A nanobody against an actinomycete 10 kDa chaperonin

An arginine stood out on the surface we will look at, a positive charge on a strand among valines and threonines. It belonged to the target, the 10 kDa chaperonin from Actinomycetes, and the binder was a nanobody of 119 residues. Nothing here was measured: the structures were computed, and every verdict on binding was inferred from them.

The target sequence was: MARSEITAQPTSARDGLELSFESANADGNSVANTGQQVTVVRSSASSDRLVTQVTGGVVRGLALNDPDVTVPAGSTVVLGPWPTIYNQDDGTVHLDYDDETSLEVAVIEVG

The starting nanobody was: EVQLVESGGGLVQPGGSLRLSCAASGRTLSIGMVGWFRQAPGQEREFVALIIIVFNATDYSDSAKGRFTISRDNAKNTVYLQMNSLKPEDTGVYFCAATDNLYGGYDYWGQGTQVTVSS

Numbering ran sequentially along each chain, without an antibody scheme. The arginine was target Arg42, and the nanobody's CDR2 lay beside it, with Thr58 pairing backbone to backbone with target Leu17 and Leu19. CDR3 reached the strand carrying target Val78. Each variant was made from the baseline, the best design up to that point, and compared with it.

We began with Phe55Lys in CDR2, where the phenylalanine had rested on target Val38, Ile108 and Val110. This was predicted to diminish binding sharply. No reliable pose emerged, probably because a flexible, charged chain was a poor cover for a hydrophobic patch.

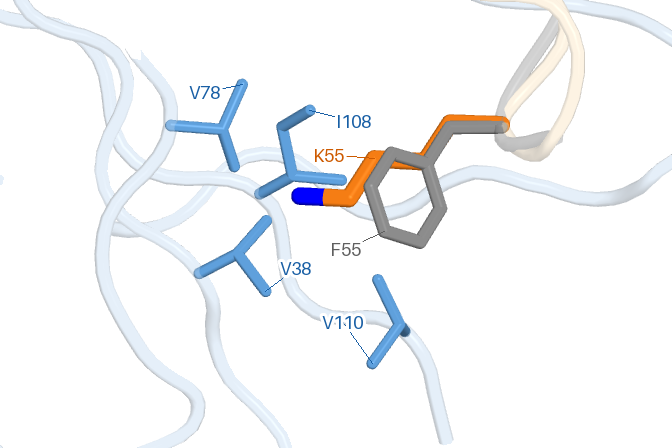
Phe55Lys is overlaid on the earlier pose near Val38, Ile108 and Val110, with the old side chain gray, the new one orange and target residues blue. Only one of the repeated predictions is pictured each time, with dashes for its possible hydrogen bonds; the description keeps to bonds found in a majority of the models.

Gly104Arg changed a CDR3 glycine that only grazed target Thr76. The modelled interaction got much weaker, and the nanobody could not be placed with confidence. So faint a contact explained little, though a long, charged side chain may have disturbed the loop.

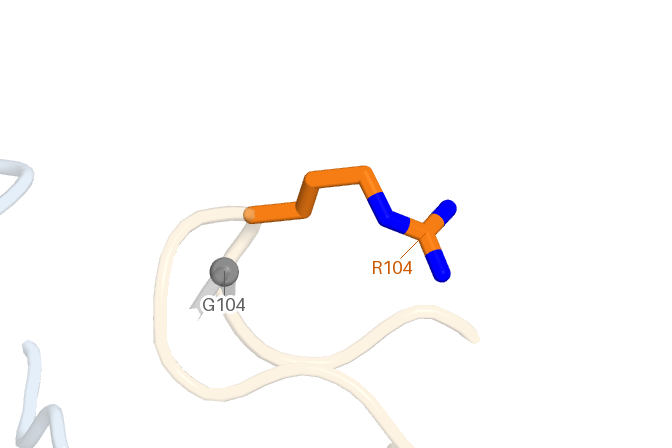
Gly104Arg is overlaid on the earlier pose, with no target residue close enough to draw.

Next door, Tyr103 lay against target Val78 and hydrogen-bonded to the backbone of target Gly80. Tyr103Asn was a far poorer predicted binder. Its pose was uncertain, and asparagine presumably lacked both the ring's surface and its reach.

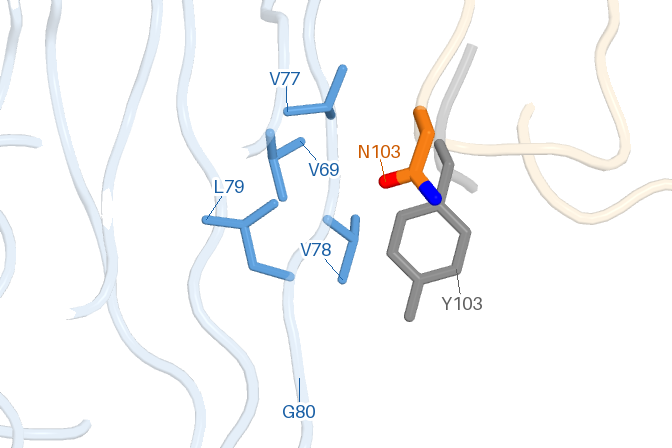
Tyr103Asn is overlaid on the earlier pose near target Val77, Val78, Leu79 and Gly80.

Leu102Asp altered a CDR3 residue that met target Val78 through both side-chain packing and a hydrogen bond between backbones. The variant was far inferior by the score, with no dependable pose. Aspartate had the same backbone to offer, so the likely trouble was a charge replacing a nonpolar contact.

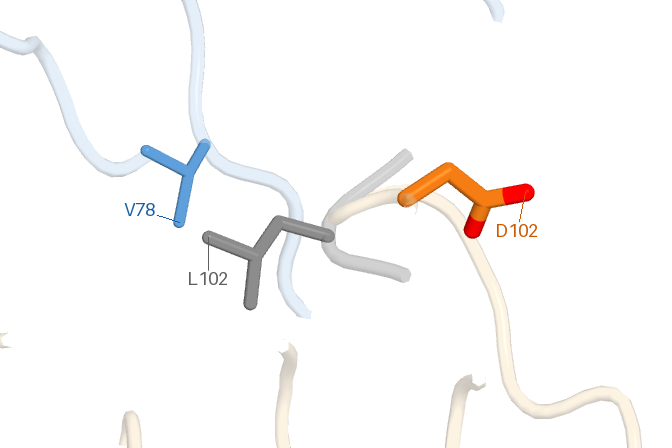
Leu102Asp is shown beside target Val78.

Phe55Gln put a neutral amide in place of the ring on target Val38, Ile108 and Val110. It was predicted to bind much more weakly. The docking was again unsettled, which suggested that a polar chain suited this patch badly even without a charge.

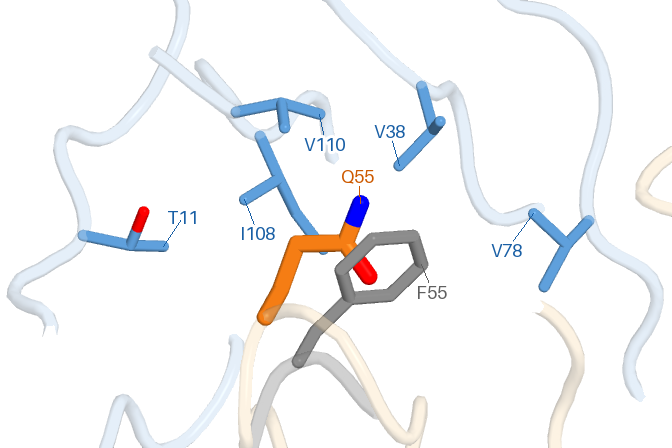
Phe55Gln is shown with target Thr11, Val38, Val78, Ile108 and Val110.

Leu102Val shortened the side chain lying on target Val78 while keeping it hydrophobic. The modelled interaction got weaker, though the drop was smaller than with aspartate. No firm pose was found, and valine may simply have been too short to pack as leucine had.

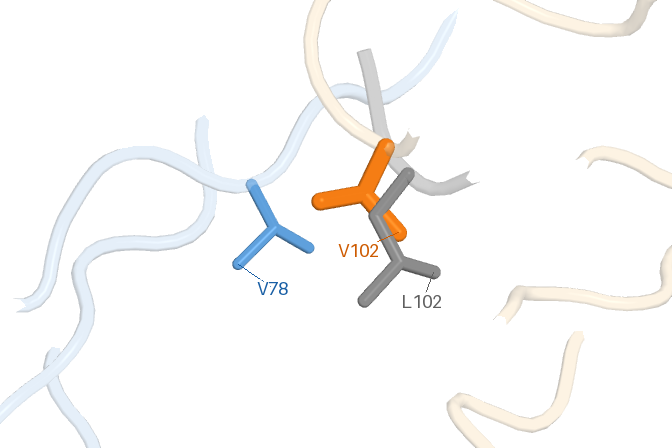
Leu102Val is shown next to target Val78.

That brought us to the arginine. Nanobody Asp59 formed a salt bridge with target Arg42 and packed against it and target Phe21. Asp59Ile was predicted to diminish binding greatly. The complex had no trustworthy arrangement, plausibly because isoleucine left the arginine without its countercharge.

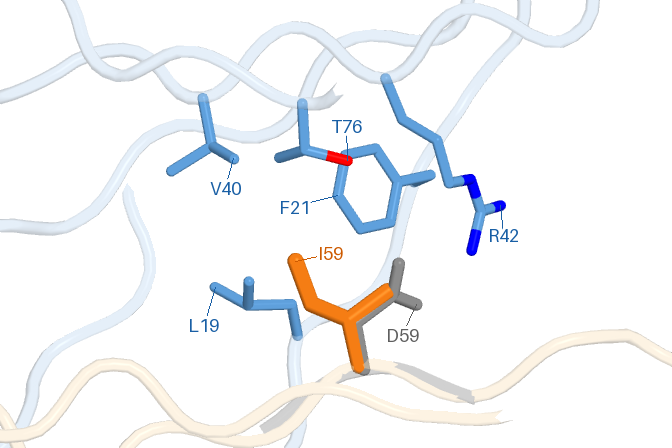
Asp59Ile is overlaid on the earlier pose near target Leu19, Phe21, Val40 and Arg42.

Ala57Met lengthened a small CDR2 side chain that sat against target Leu19. The result was a much poorer predicted binder, without a convincing pose. Both neighbors of position 57 had paired with the target's backbone, so there was probably little room for methionine.

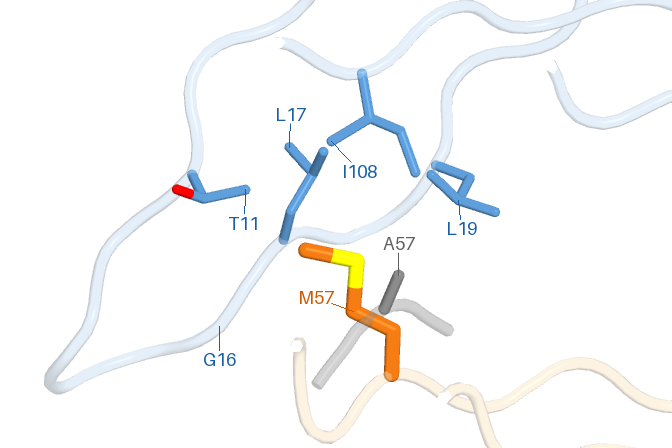
Ala57Met is shown among target Thr11, Gly16, Leu17, Leu19 and Ile108.

Phe55Arg exchanged the ring covering target Val38, Ile108 and Val110 for a chain with a flat, charged tip. By the score it was far inferior. Its placement was unreliable, and a flat shape apparently could not offset a charge on nonpolar ground.

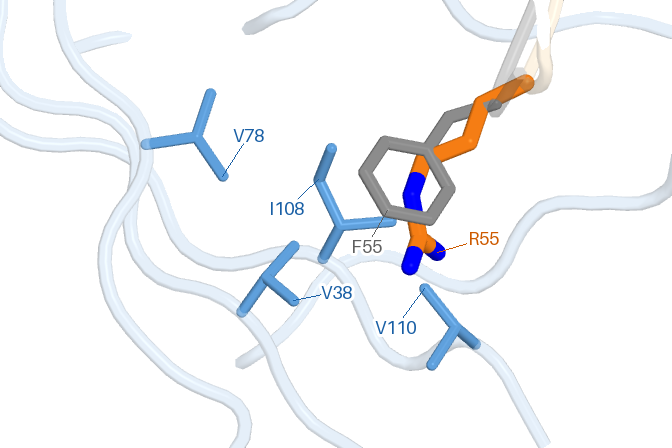
Phe55Arg is overlaid on the earlier pose by target Val38, Val78, Ile108 and Val110.

Leu50Ile moved the branch point of a CDR2 side chain that leaned on target Thr76. This variant was predicted to bind more weakly and gave no secure pose. Since the two residues are isomers, shape was the likely cause, either at the contact or within the nanobody.

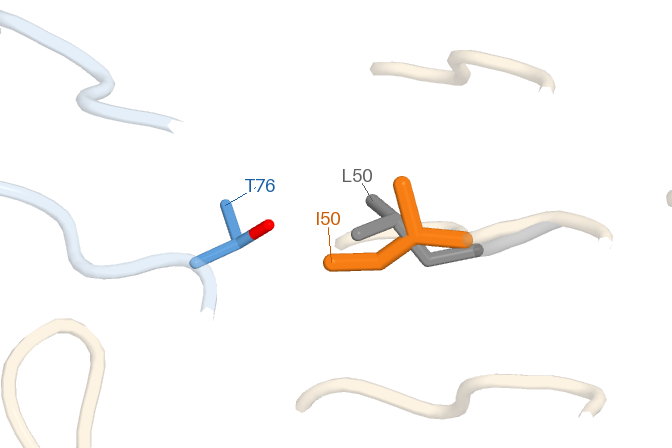
Leu50Ile is overlaid on the earlier pose beside target Thr76.

Tyr103Ser kept a hydroxyl but removed the ring from the residue that touched target Val78 and bonded to the backbone of target Gly80. The modelled interaction got far weaker, and the pose was doubtful. As with asparagine, a short polar group seemed unable to stand in for tyrosine.

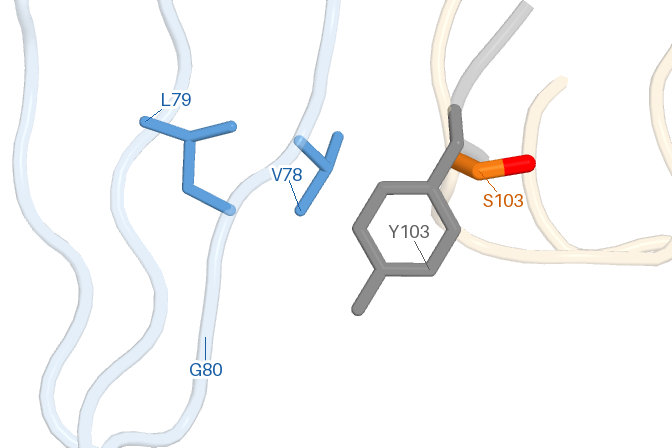
Tyr103Ser is shown with target Val78, Leu79 and Gly80.

Phe55Tyr added a hydroxyl to the ring on target Val38, Ile108 and Val110. It was predicted to boost binding and became the baseline. Tyrosine packed on the same residues, so keeping the ring presumably preserved the fit. No new hydrogen bond appeared, and the contacts did not explain the gain itself.

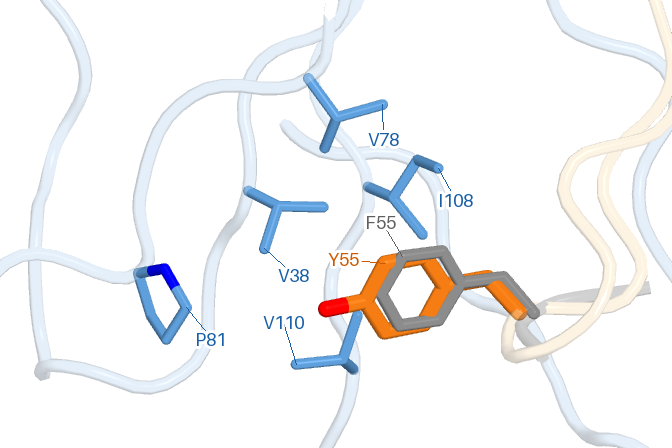
Phe55Tyr is shown with target Val38, Val78, Pro81, Ile108 and Val110.

From that baseline, Tyr55His set a different aromatic ring over target Val38, Ile108 and Val110. The variant was predicted to bind far more weakly. No clear pose remained, perhaps because histidine was too small and polar to cover the patch.

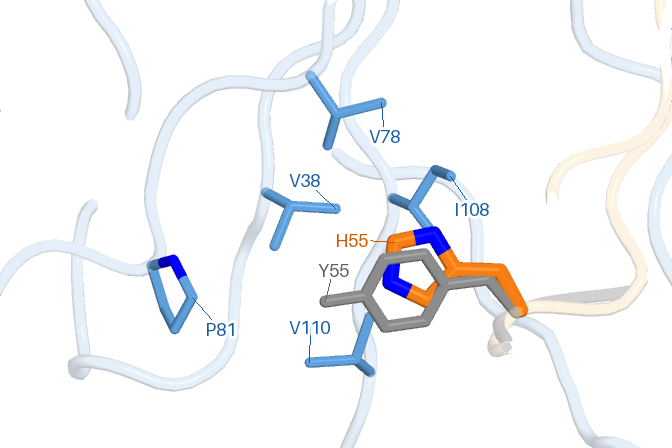
Tyr55His is overlaid on the earlier pose near target Val38, Val78, Pro81, Ile108 and Val110.

In CDR1, Met33Glu replaced a methionine that packed against target Thr76. This was a much poorer predicted binder, and its position on the target was uncertain. Glutamate is of similar length, so the likely cost was burying a charge without a partner.

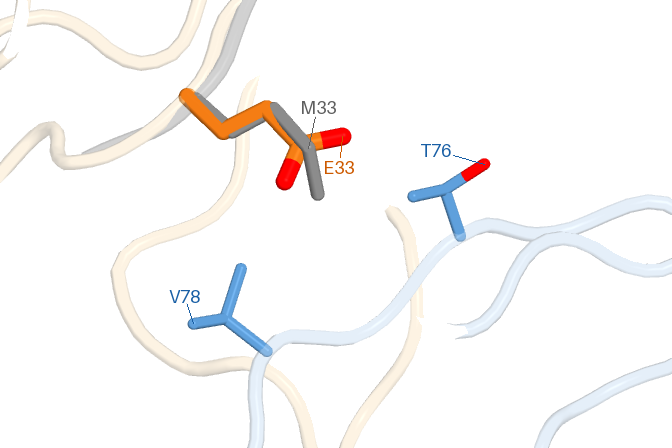
Met33Glu is overlaid on the earlier pose by target Thr76 and Val78.

Asp59Trp put a large aromatic where the aspartate had touched target Phe21 and paired with target Arg42. It came out far inferior by the score, lacking a credible pose. Tryptophan can stack on such residues, but like isoleucine it gave up the salt bridge, which probably mattered more.

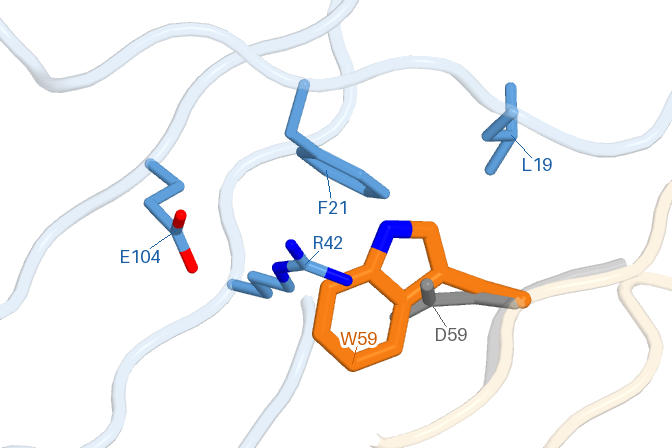
Asp59Trp is overlaid on the earlier pose among target Leu19, Phe21, Arg42 and Glu104.

Gly104Leu returned to the CDR3 glycine, which in this baseline brushed target Pro72, Thr76 and Val77. The modelled interaction got stronger, and the substitution was carried forward with Tyr55. Leucine only skimmed target Pro72 and Val77, so direct packing hardly accounted for the gain. It may have steadied the loop, and it suggested that arginine's problem had been charge or length, since a side chain could fit here.

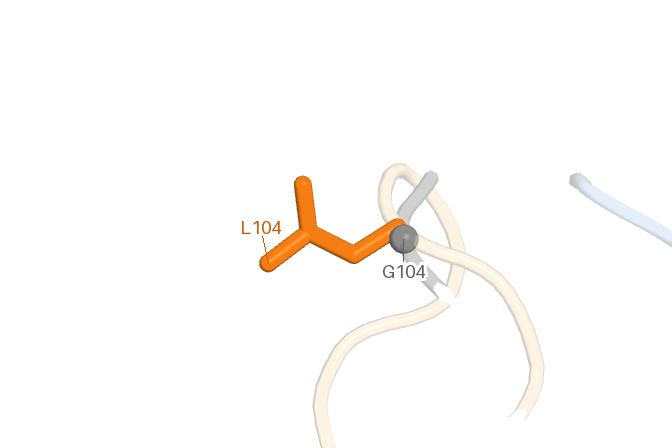
Gly104Leu is shown with no target residue near enough to be drawn.

Asn101Asp introduced a negative charge at a CDR3 position with no lasting target contact. It was predicted to diminish binding substantially. The aspartate made no steady contact either, leaving the result unexplained by the interface. A change in loop shape or repulsion from the acidic target was possible.

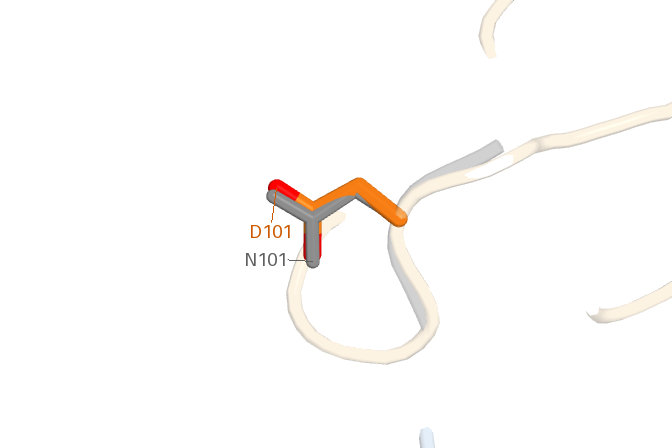
Asn101Asp is shown without target residues, as none lay close enough.

Asp100Leu removed a negative charge from the adjacent position, which also had no regular contact with the target. This variant was a better predicted binder and took over as the baseline. Leucine likewise stayed out of steady contact, but nanobody Asn56 gained a backbone hydrogen bond to target Thr11. The effect was probably indirect, perhaps through a better-settled CDR3 or reduced negative charge.

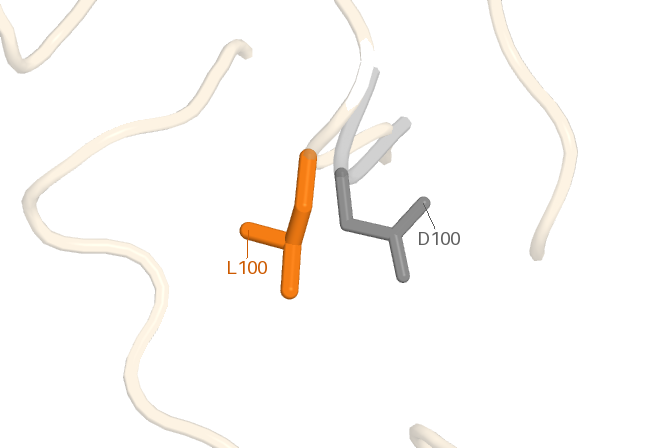
Asp100Leu is shown with no target residue within drawing range.

Tyr55Glu replaced a tyrosine that by now packed on target Val38 and Val110 and made a backbone hydrogen bond to target Thr11. It was predicted to bind much more weakly, with no well-defined pose. The hydrophobic patch appeared to accept a negative charge no better than a positive one.

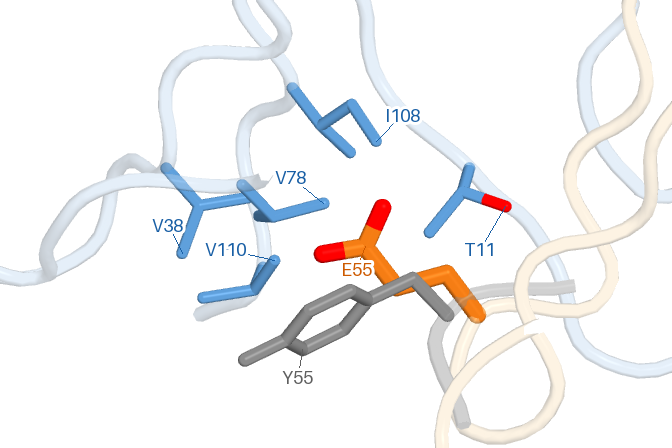
Tyr55Glu is overlaid on the earlier pose near target Thr11, Val38, Val78, Ile108 and Val110.

The best design overall was therefore Phe55Tyr/Asp100Leu/Gly104Leu. It was far superior to the starting nanobody by the score, and its interface was predicted with confidence.

Its sequence was: EVQLVESGGGLVQPGGSLRLSCAASGRTLSIGMVGWFRQAPGQEREFVALIIIVYNATDYSDSAKGRFTISRDNAKNTVYLQMNSLKPEDTGVYFCAATLNLYLGYDYWGQGTQVTVSS

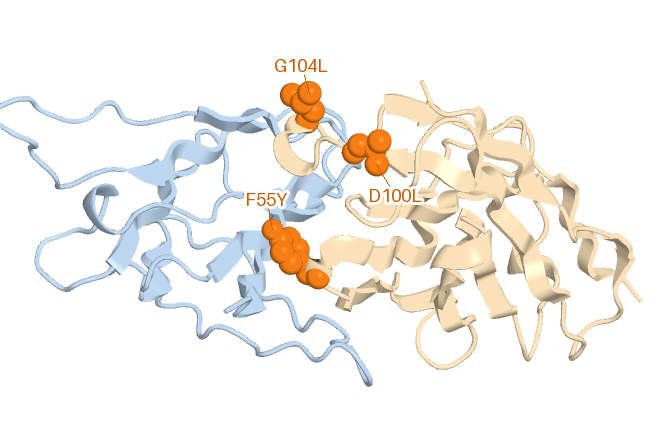
The final complex is shown with the target pale blue, the nanobody pale orange and the side chains that differ from the start as orange spheres.

So what did this target want from a binder? The predictions favored a CDR2 laid along the target's backbone, with Asn56 and Thr58 supplying hydrogen bonds and Ile52 resting on target Val40, although those three were never varied. Around them, the preferences were a small alanine at 57 against target Leu19, an aspartate at 59 for target Arg42, and a large aromatic at 55 over target Val38 and Val110, with tyrosine ahead of phenylalanine.

On the strand carrying target Thr76 and Val78, the predictions favored nonpolar packing from nanobody Met33, Leu50 and Leu102. Tyr103 was preferred to short polar residues when tested, although it was not among the final design's steady contacts. Leucines at 100 and 104 helped with little or no direct contact, so positions just off the interface also deserved attention.

The things to avoid, by these predictions, were charged or small polar residues at 55, new charges at 33, 101, 102 or 104, extra bulk at 57, and loss of the salt bridge at 59. Even trading leucine for isoleucine at 50 or valine at 102 was disfavored, which suggested that these hydrophobic contacts needed a matching shape as well as a matching chemistry.